Reading a Helical Interface: A Two-Helix Binder on a Spy/CpxP Family Chaperone

The binder covers a mostly helical surface of its target. Methionine, valine and isoleucine side chains give this surface greasy patches, aromatic rings and arginines sit among them, and a loop rich in glycine and methionine lies along one edge. The target is a Spy/CpxP family protein refolding chaperone from an unclassified Cupriavidus. All the structures and binding effects described here are computed from models, and no experiment has yet tested them.

Target sequence: MGPDMMGGGMGPGMMGGYGEGHGMGMGAQHWARIPGMNLSDEQRAKINRIADDTRKAHCTTVGAMMDQQARLRDLYGAQKPDEAAIDDTYKTIGKLRSQMYDSTVDAHKRMEAVLTKEQQDVLHRYWR

Starting binder, 67 residues: DDDDDDDDDEILERLLKKALKIVEKLWDEFFDAIFDGDDGDDEEIFELLEKIEKAEKILVAIRKARA

Modelled complex:
């Protein structure tokens, strides 16, 4: 029983990157937990496509965050502080943080557009 | 406890070291949450990003007070 024989739980071609649908809370299963939502199969597929696209964007943003955090460790570990480089790194991290927030908000708005008006009312009562 | 010259330098140095450790720990927690993948909930991720932002603002303020 090899560790890679268990792939394809979501679908045959979706074995890329681990954590799809789990780490970001965006997959159709997250939305299906909301009482009264009753997602159709078509709605679930559309929501999962949006979640997959968002996860790809988040992977890129997280990779850039890791680079910047590593740069900060080097800058603070140096004997001579480079204040301009430190400031530039924090500005870049701020932009990356905003990109992550914006991407998640955009994904939720796109997923809401998949829902019927009644389902949207259910969602807004649940989140409020 | 007489003059505050020596106390200010030592306090700022200690605060800087503490702030750096806190920021590094929060980044570690953030990356763990991103790569763990089991929760399926973004609330933890965004709470950590908010904590990181606040800790980084404190770190910047300490640096500017030393400058």
């Amino acid at each position: 029983m090899g560790p890679d024989m268990m792939g394809g739980g979501m679908g045959p071609g979706m074995m890329g990157g681990y954590g799809e649908g789990h780490g970001m809370g965006m997959g159709a299963q997250h939305w299906a937990r909301i009482p009264g939502m009753n997602l159709s199969d078509e709605q679930r597929a559309k929501i999962n496509r949006i979640a997959d696209d968002t996860r790809k964007a988040h992977c890129t943003t997280v990779g850039a965050m890791m680079d910047q955090q590593a740069r900060l460790r080097d800058l603070y570990g140096a004997q001579k502080p480079d204040e301009a480089a430190i400031d530039d790194t924090y500005k870049t991290i701020g932009k990356l943080r905003s990109q992550m927030y914006d991407s998640t908000v955009d994904a939720h708005k796109r997923m809401e557009a998949v829902l019927t008006k009644e389902q949207q009312d259910v969602l807004h009562r649940y989140w409020r | 406890d007489d003059d505050d010259d020596d106390d200010d330098d030592e306090i700022l140095e200690r605060l800087l070291k503490k702030a750096l450790k806190i920021v590094e720990k929060l980044w570690d927690e953030f990356f763990d949450a991103i790569f763990d993948g089991d929760d399926g909930d973004d609330e933890e991720i965004f709470e950590l990003l908010e904590k990181i932002e606040k800790a980084e603002k404190i770190l910047v303020a300490i640096r500017k007070a030393r400058a």

The binder is a pair of helices joined by a short loop. In the starting model, helix 1 lays Trp27, Phe30, Phe31, Ile34 and Phe35 over the target's Val62, Met65, Met66, Ile93 and Met100, while Leu20 sits on the target's Tyr76. Helix 2 places Phe46 on the target's Tyr101 and Thr104, Leu49 and Glu53 on its Arg97, and Leu59 and Val60 around its Tyr90. Charge pairs join binder Asp28 to target Arg73, Glu56 to Arg97, and Arg63 to Glu83. This is the first working design. Each mutant is compared with the working design of its moment and replaces it only if predicted to bind better.

1. May I ask you to tell me whether the F31Y mutant is predicted to bind the target less or more avidly than the working design? Equally avidly, so the working design stays as it is. Phe31, on helix 1, rests on the target's Val62, Met65 and Met66. Tyr31 keeps Val62 and Met66, trades Met65 for Gln69 and hydrogen-bonds to Gln69, while the modelled pose shifts a little. Tyrosine keeps the aromatic ring and adds a polar hydroxyl, which probably finds a suitable partner in the polar Gln69.

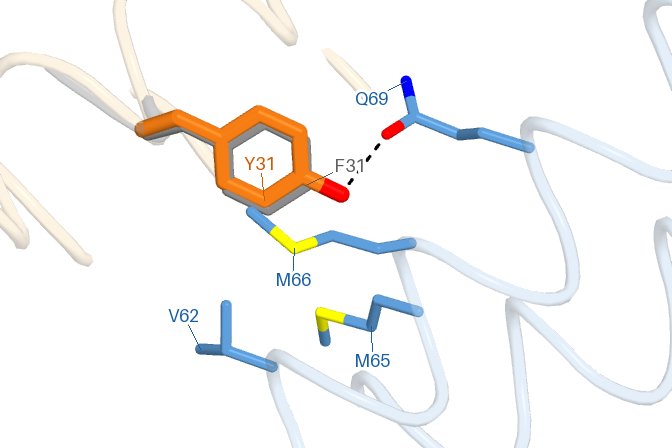
Close-up of F31Y with the old side chain in gray, the new one in orange and target residues Val62, Met65, Met66 and Gln69 in blue, the old binder laid onto the new pose. In every panel, a dashed line is a polar contact in that particular model; the text goes by what most predictions agree on, which may be fewer bonds.

2. Is the F31Y/D38E mutant predicted to be worse at binding than the working design? No, they're comparable, and neither swap is kept. Tyr31 makes the same exchange as before, Met65 for Gln69. Residue 38 lies in the loop between the helices and has no steady target contact as either Asp or Glu. Elsewhere, binder Phe35 loses its contact with Met66. D38E keeps the negative charge and only lengthens the side chain, so it plausibly matters little out here.

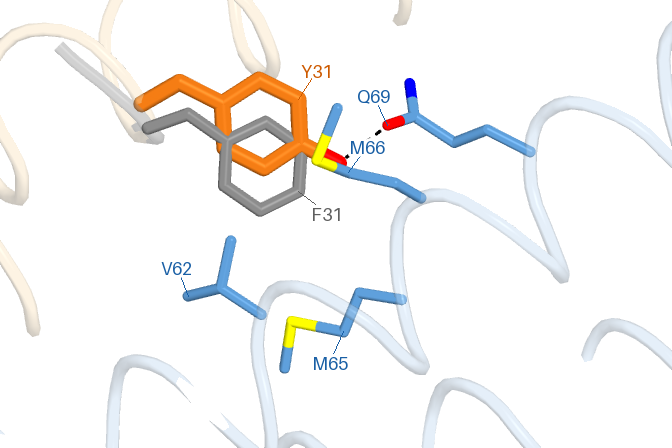
Close-up of F31Y from the F31Y/D38E mutant, with target residues Val62, Met65, Met66 and Gln69, the old binder laid onto the new pose.

3. Does E24K/E53I render the binder less effective, by prediction, at binding the target? Yes, less effective, and the working design is unchanged. Glu24, on helix 1, only grazes the target's Gln69 and Arg73; Glu53, on helix 2, lies against Arg97. The mutant has no reliable modelled pose, so its new contacts can't be read. One likely problem is charge: Lys24 brings a positive group near Arg73, and Ile53 takes a negative one away from Arg97. The swaps come together, so the blame can't be divided.

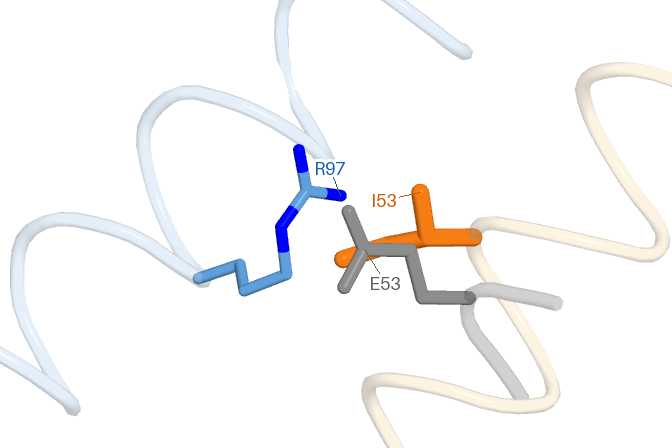
Close-up of E53I beside target residue Arg97.

4. Is this binder predicted to be a worse binder after W27R/D42Y than the working design is? Yes, it binds worse, and both swaps are dropped. Trp27 sits mid-helix 1 against the target's Met65, Gln69 and Ile93. Asp42, at the start of helix 2, lightly brushes the glycine-rich loop, Thr104 and His108. The model finds no dependable placement for the mutant. Arginine probably suits the greasy ground under position 27 poorly, but the effect of Tyr42 can't be separated from it.

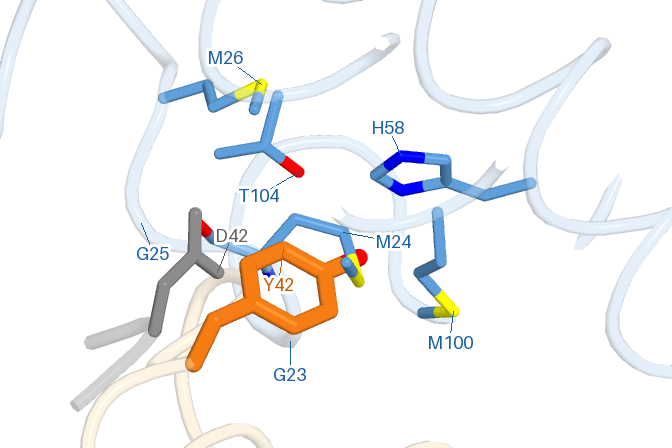
Close-up of D42Y with target residues Gly23, Met24, Gly25, Met26, His58, Met100 and Thr104, the mutant laid onto the earlier design's pose.

5. As far as predicted binding goes, is G37A/D41E a neutral change? Yes, neutral, and the working design carries on without it. Both residues are in the loop between the helices. Gly37 has no steady contact, and Ala37 merely grazes the target's Arg55; Asp41 grazes His22, and Glu41 gives up even that. These are small changes at the rim, with the charge at position 41 preserved, which probably explains why so little happens.

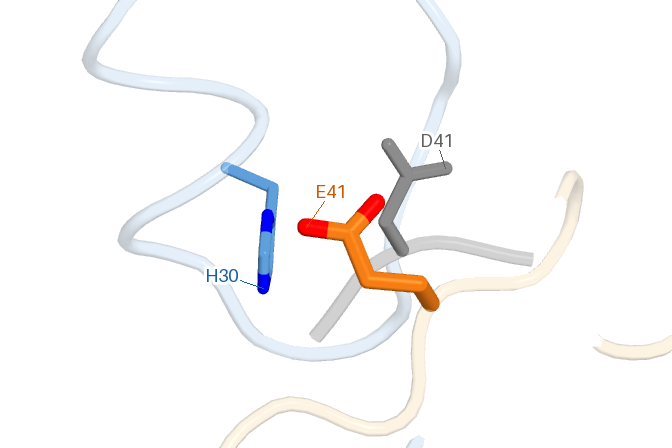
Close-up of D41E near target residue His30, the old binder laid onto the new pose.

6. Were the designers to choose F35Y/L49I, would the binder be expected to hold onto the target more firmly? No, less firmly, so neither swap is carried forward. Phe35, near the end of helix 1, lies on the target's Val62 and Met66, and Leu49, on helix 2, covers Arg97. The mutant's pose is too uncertain to show what replaces these contacts. A tyrosine hydroxyl may be unwelcome between Val62 and Met66, both nonpolar, though L49I could equally be at fault.

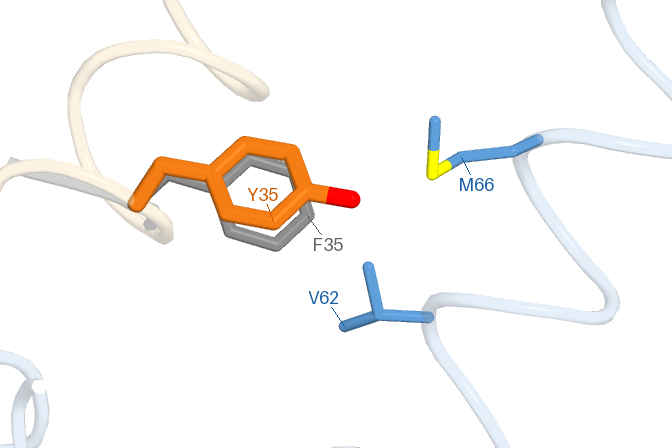
Close-up of F35Y with target residues Val62 and Met66, the mutant laid onto the earlier design's pose.

7. Would you tell me whether the L20Y/L49P mutant is predicted to bind less or more avidly than the working design? Less avidly, and the working design stands. Leu20, on helix 1, rests on the target's Tyr76, and Leu49 again covers Arg97. No trustworthy pose emerges for the mutant. Proline tends to disrupt a helix when placed inside one, so P49 is a reasonable suspect, but L20Y arrives with it and is not cleared.

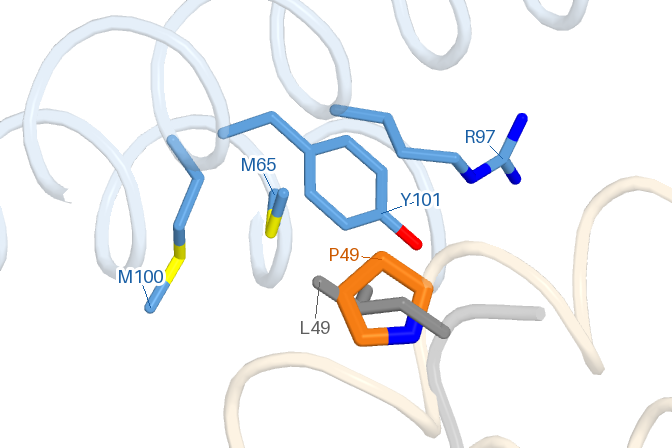
Close-up of L49P with target residues Met65, Arg97, Met100 and Tyr101, the mutant laid onto the earlier design's pose.

8. Is the G40P/E53N mutant worse at binding, by prediction, than the working design? No, they're comparable, and the swaps are set aside. Gly40, in the loop, skims the target's His22, Gly25, Met26 and His30; Pro40 skims Gly25 and Arg55. Asn53 still lies against Arg97, as Glu53 does. Nearby, binder Asp39 gains contact with Gly25 and hydrogen bonds to the backbone of Met26 and Gly27, while Phe31 loses Met65. Gains and losses may roughly cancel.

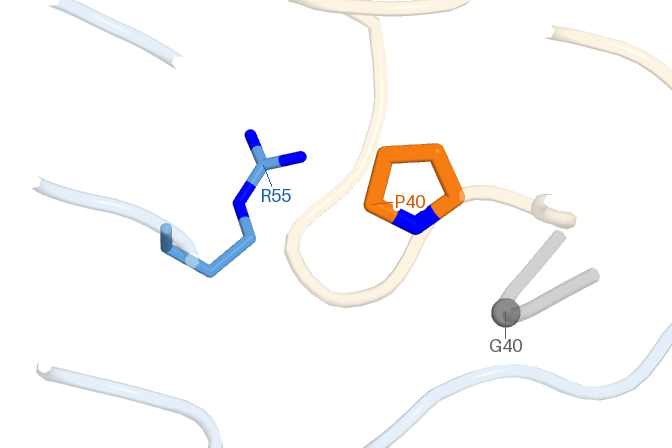
Close-up of G40P near target residue Arg55, the old binder laid onto the new pose.

9. Does I45M/R63H render the binder less effective at binding the target, as far as the models can tell? No, more effective, and both swaps enter the working design. On helix 2, Ile45 only skims the target's Met100, whereas Met45 settles on both His58 and Met100. Arg63 has a salt bridge with Glu83 and contacts Tyr76 and Ile86; His63 keeps those neighbors and hydrogen-bonds to Glu83. The longer, flexible methionine probably reaches more of the surface, but the share owed to each swap is unknown.

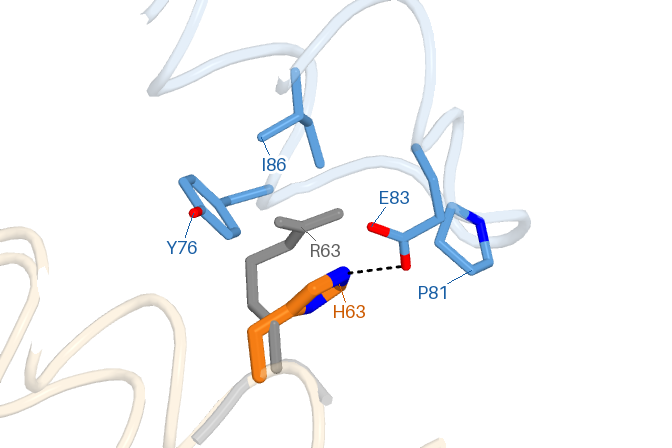
Close-up of R63H with target residues Tyr76, Pro81, Glu83 and Ile86, the old binder laid onto the new pose.

10. Is this binder expected to be a worse binder after I34V than the working design is? No, it binds better, and Val34 joins Met45 and His63 in the working design. Position 34 is on helix 1, and both Ile and Val rest on the target's Val62. Elsewhere, binder Glu24 gains a salt bridge with Arg73, and His63 reaches Pro81. The slightly smaller valine may let the binder settle better, but the contact at position 34 itself doesn't explain the gain.

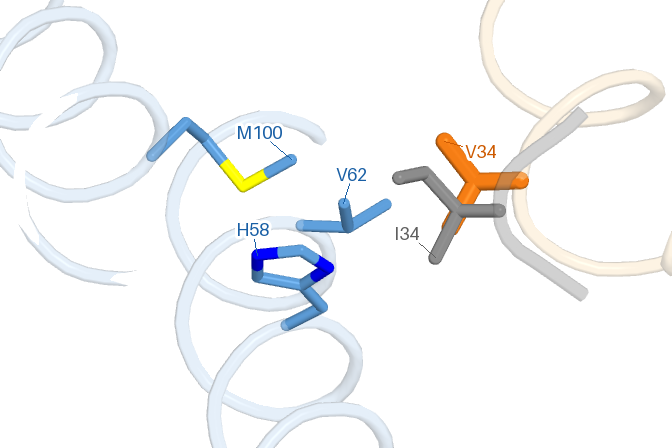
Close-up of I34V with target residues His58, Val62 and Met100.

11. Is F31Y/F46Y a neutral change as far as predicted binding goes? No, it's detrimental, and the working design keeps both phenylalanines. Tyr31 again exchanges Met65 for Gln69, with a hydrogen bond. On helix 2, Phe46 touches the target's Tyr18, Met100, Tyr101 and Thr104. Tyr46 loses Tyr18 but hydrogen-bonds to Thr104 and the backbone of Met100. Binder Trp27 also loses a hydrogen bond to Gln69. F31Y is neutral alone in the starting design, so suspicion leans toward F46Y, without proof; new hydrogen bonds evidently don't guarantee a gain.

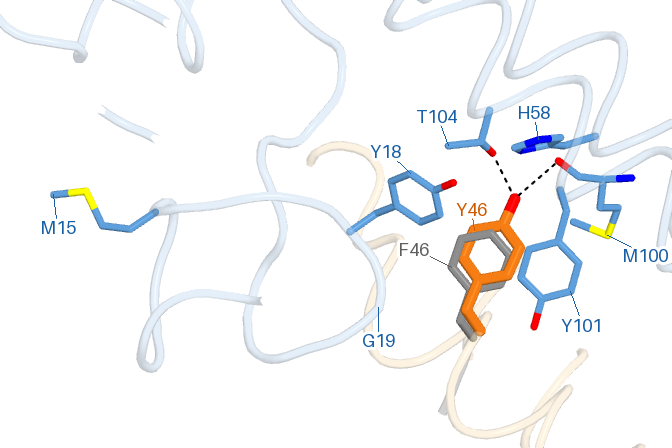
Close-up of F46Y with target residues Met15, Tyr18, Gly19, His58, Met100, Tyr101 and Thr104.

12. Had the designers chosen W27F/E56H, would the binder be predicted to hold onto the target more firmly? Yes, far more firmly, and both swaps are carried forward. Trp27 contacts the target's Met65, Gln69 and Ile93 and hydrogen-bonds to Gln69; Phe27 covers Met65, Met66 and Gln69. On helix 2, Glu56 rests on Tyr90, while His56 adds Ile93 and a hydrogen bond to Gln69. Binder Leu16 now meets Tyr76, Leu20 meets Arg73 and Val23 meets Gln69, although Glu24 loses its salt bridge and Phe35 leaves Val62 and Met66. The likeliest reading is a better overall fit along helix 1, with the credit shared.

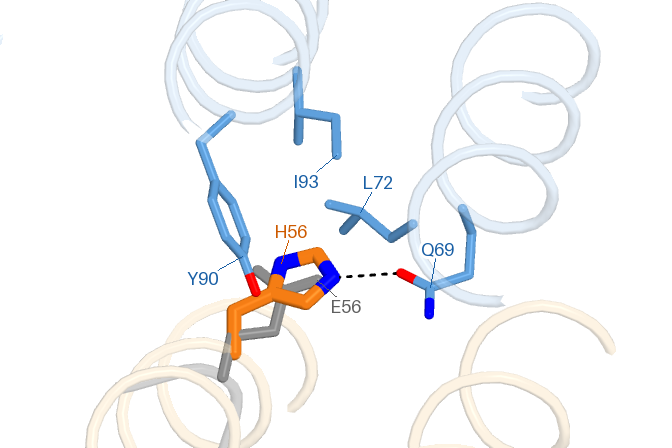
Close-up of E56H with target residues Gln69, Leu72, Tyr90 and Ile93.

13. May I ask whether the E50D/V60Q mutant is predicted to bind less or more avidly than the working design? Equally avidly, so the working design is retained. Both positions are on helix 2. Glu50 has no steady contact, yet Asp50 forms a salt bridge with the target's Arg97 and a hydrogen bond to Tyr101. Gln60 stays on Tyr90, as Val60 does, and binder Phe46 gains His22. The contacts look richer, and they don't explain why the prediction fails to improve.

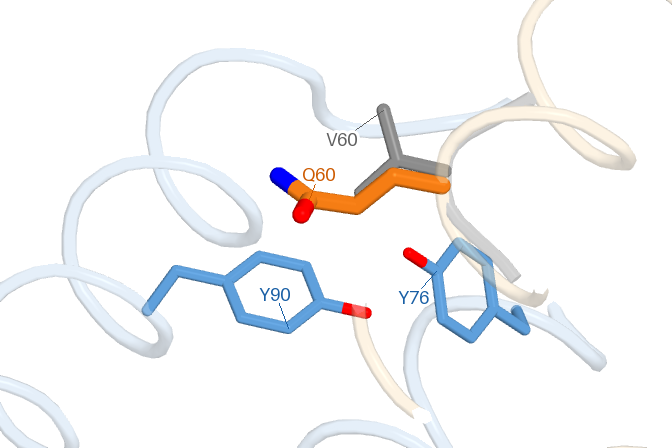
Close-up of V60Q with target residues Tyr76 and Tyr90.

14. Is the L16W mutant predicted to be worse at binding than the working design? Yes, far worse, and Leu16 stays. This residue, toward the start of helix 1, rests on the target's Tyr76. With Trp16 the model no longer settles on a believable arrangement, so no replacement contact can be described. Tryptophan is much bulkier than leucine, and the space beside Tyr76 probably can't take it. With only one swap made, the large loss belongs to this position.

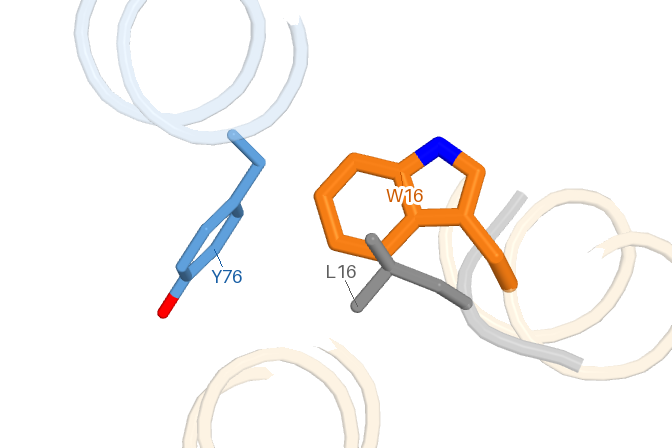
Close-up of L16W beside target residue Tyr76.

15. Does F31Y/I62L render the binder less effective, in the models, at binding the target? No; equally effective, and the working design remains as it is. Phe31 now touches the target's Val62 and Met66, and Tyr31 touches the same pair, this time without a hydrogen bond to Gln69. Residue 62, on helix 2, has no steady target contact as Ile or Leu. Both swaps keep the general character of the side chain, which fits the flat result.

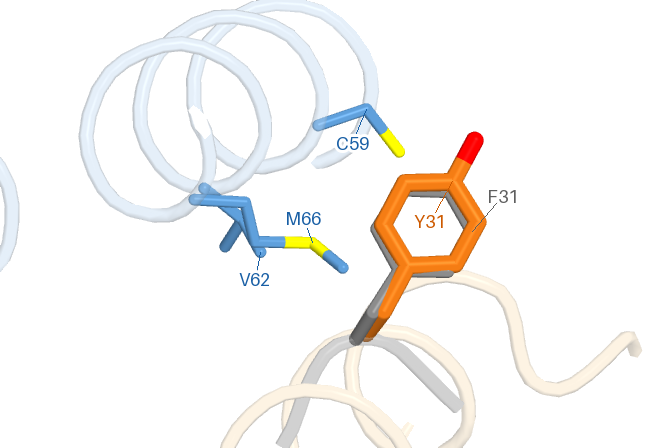
Close-up of F31Y with target residues Cys59, Val62 and Met66.

16. Is this binder predicted to be a worse binder after R66Y than the working design is? Yes, it binds worse, and Arg66 is kept. Near the end of helix 2, the Arg66 side chain hydrogen-bonds to the backbone of the target's Tyr76. Tyr66 makes no steady contact, and binder His63 loses Ile86. The loss of that polar anchor is a likely reason, and since this swap is made alone, the drop can be traced to position 66.

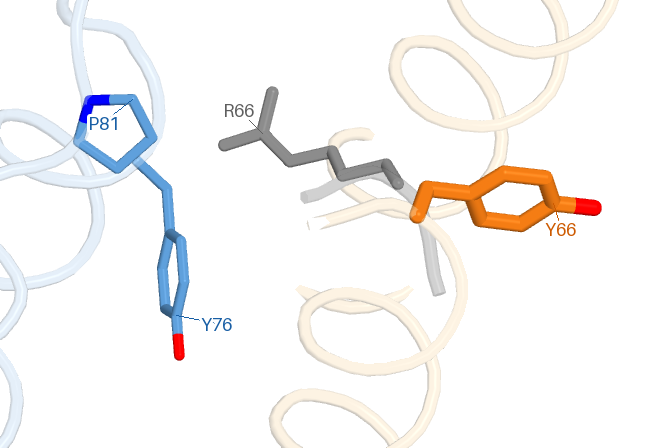
Close-up of R66Y with target residues Tyr76 and Pro81.

The overall best is therefore the W27F/E56H mutant, which also carries I45M, R63H and I34V. It is predicted to bind far better than the starting binder, through a confidently modelled interface.

Final binder: DDDDDDDDDEILERLLKKALKIVEKLFDEFFDAVFDGDDGDDEEMFELLEKIEKAHKILVAIHKARA

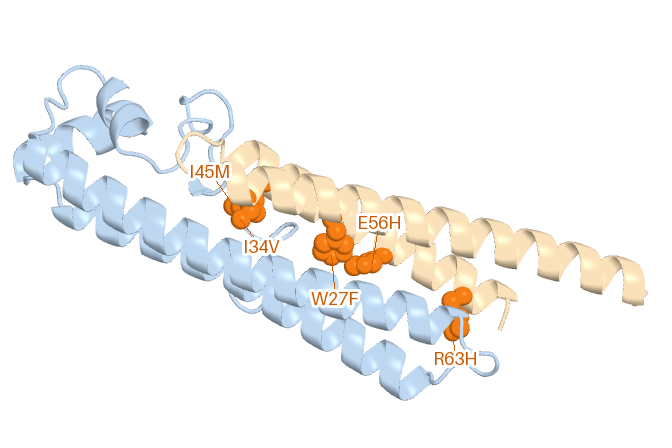
The whole final complex, with the target in pale blue, the binder in pale orange and the side chains that differ from the start shown as orange spheres.

What does this target want from a binder? The predictions favor a greasy, well-fitted face on helix 1. Leu16 and Leu20 meet Tyr76, and Leu16 should not become tryptophan. Phe27, Phe30 and Phe31 cover the region around Val62, Met65 and Met66, and Val34 suits its place better than isoleucine. Position 31 accepts Phe or Tyr about equally, whereas arginine at 27 and tyrosine at 35 appear only in weaker pairs and are best treated with caution.

On helix 2, the predictions favor Met45 and Phe46 near Met100, and Leu49 near Arg97; Ile and Pro at 49 both occur in losing pairs, so leucine is the safer choice. His56 and His63 combine ring contacts with hydrogen bonds to Gln69 and Glu83, though each arrives with a partner swap. Arg66 earns its place by its bond to the backbone of Tyr76. Position 60 tolerates Val or Gln beside Tyr90, and 53 tolerates Glu or Asn beside Arg97.

The loop tolerates the modest changes tried at 37, 38, 40 and 41, with little to gain from them. Above all, the predictions advise against forcing bulk beside Tyr76, giving up the anchor at 66, or counting a new hydrogen bond or salt bridge as an improvement in itself.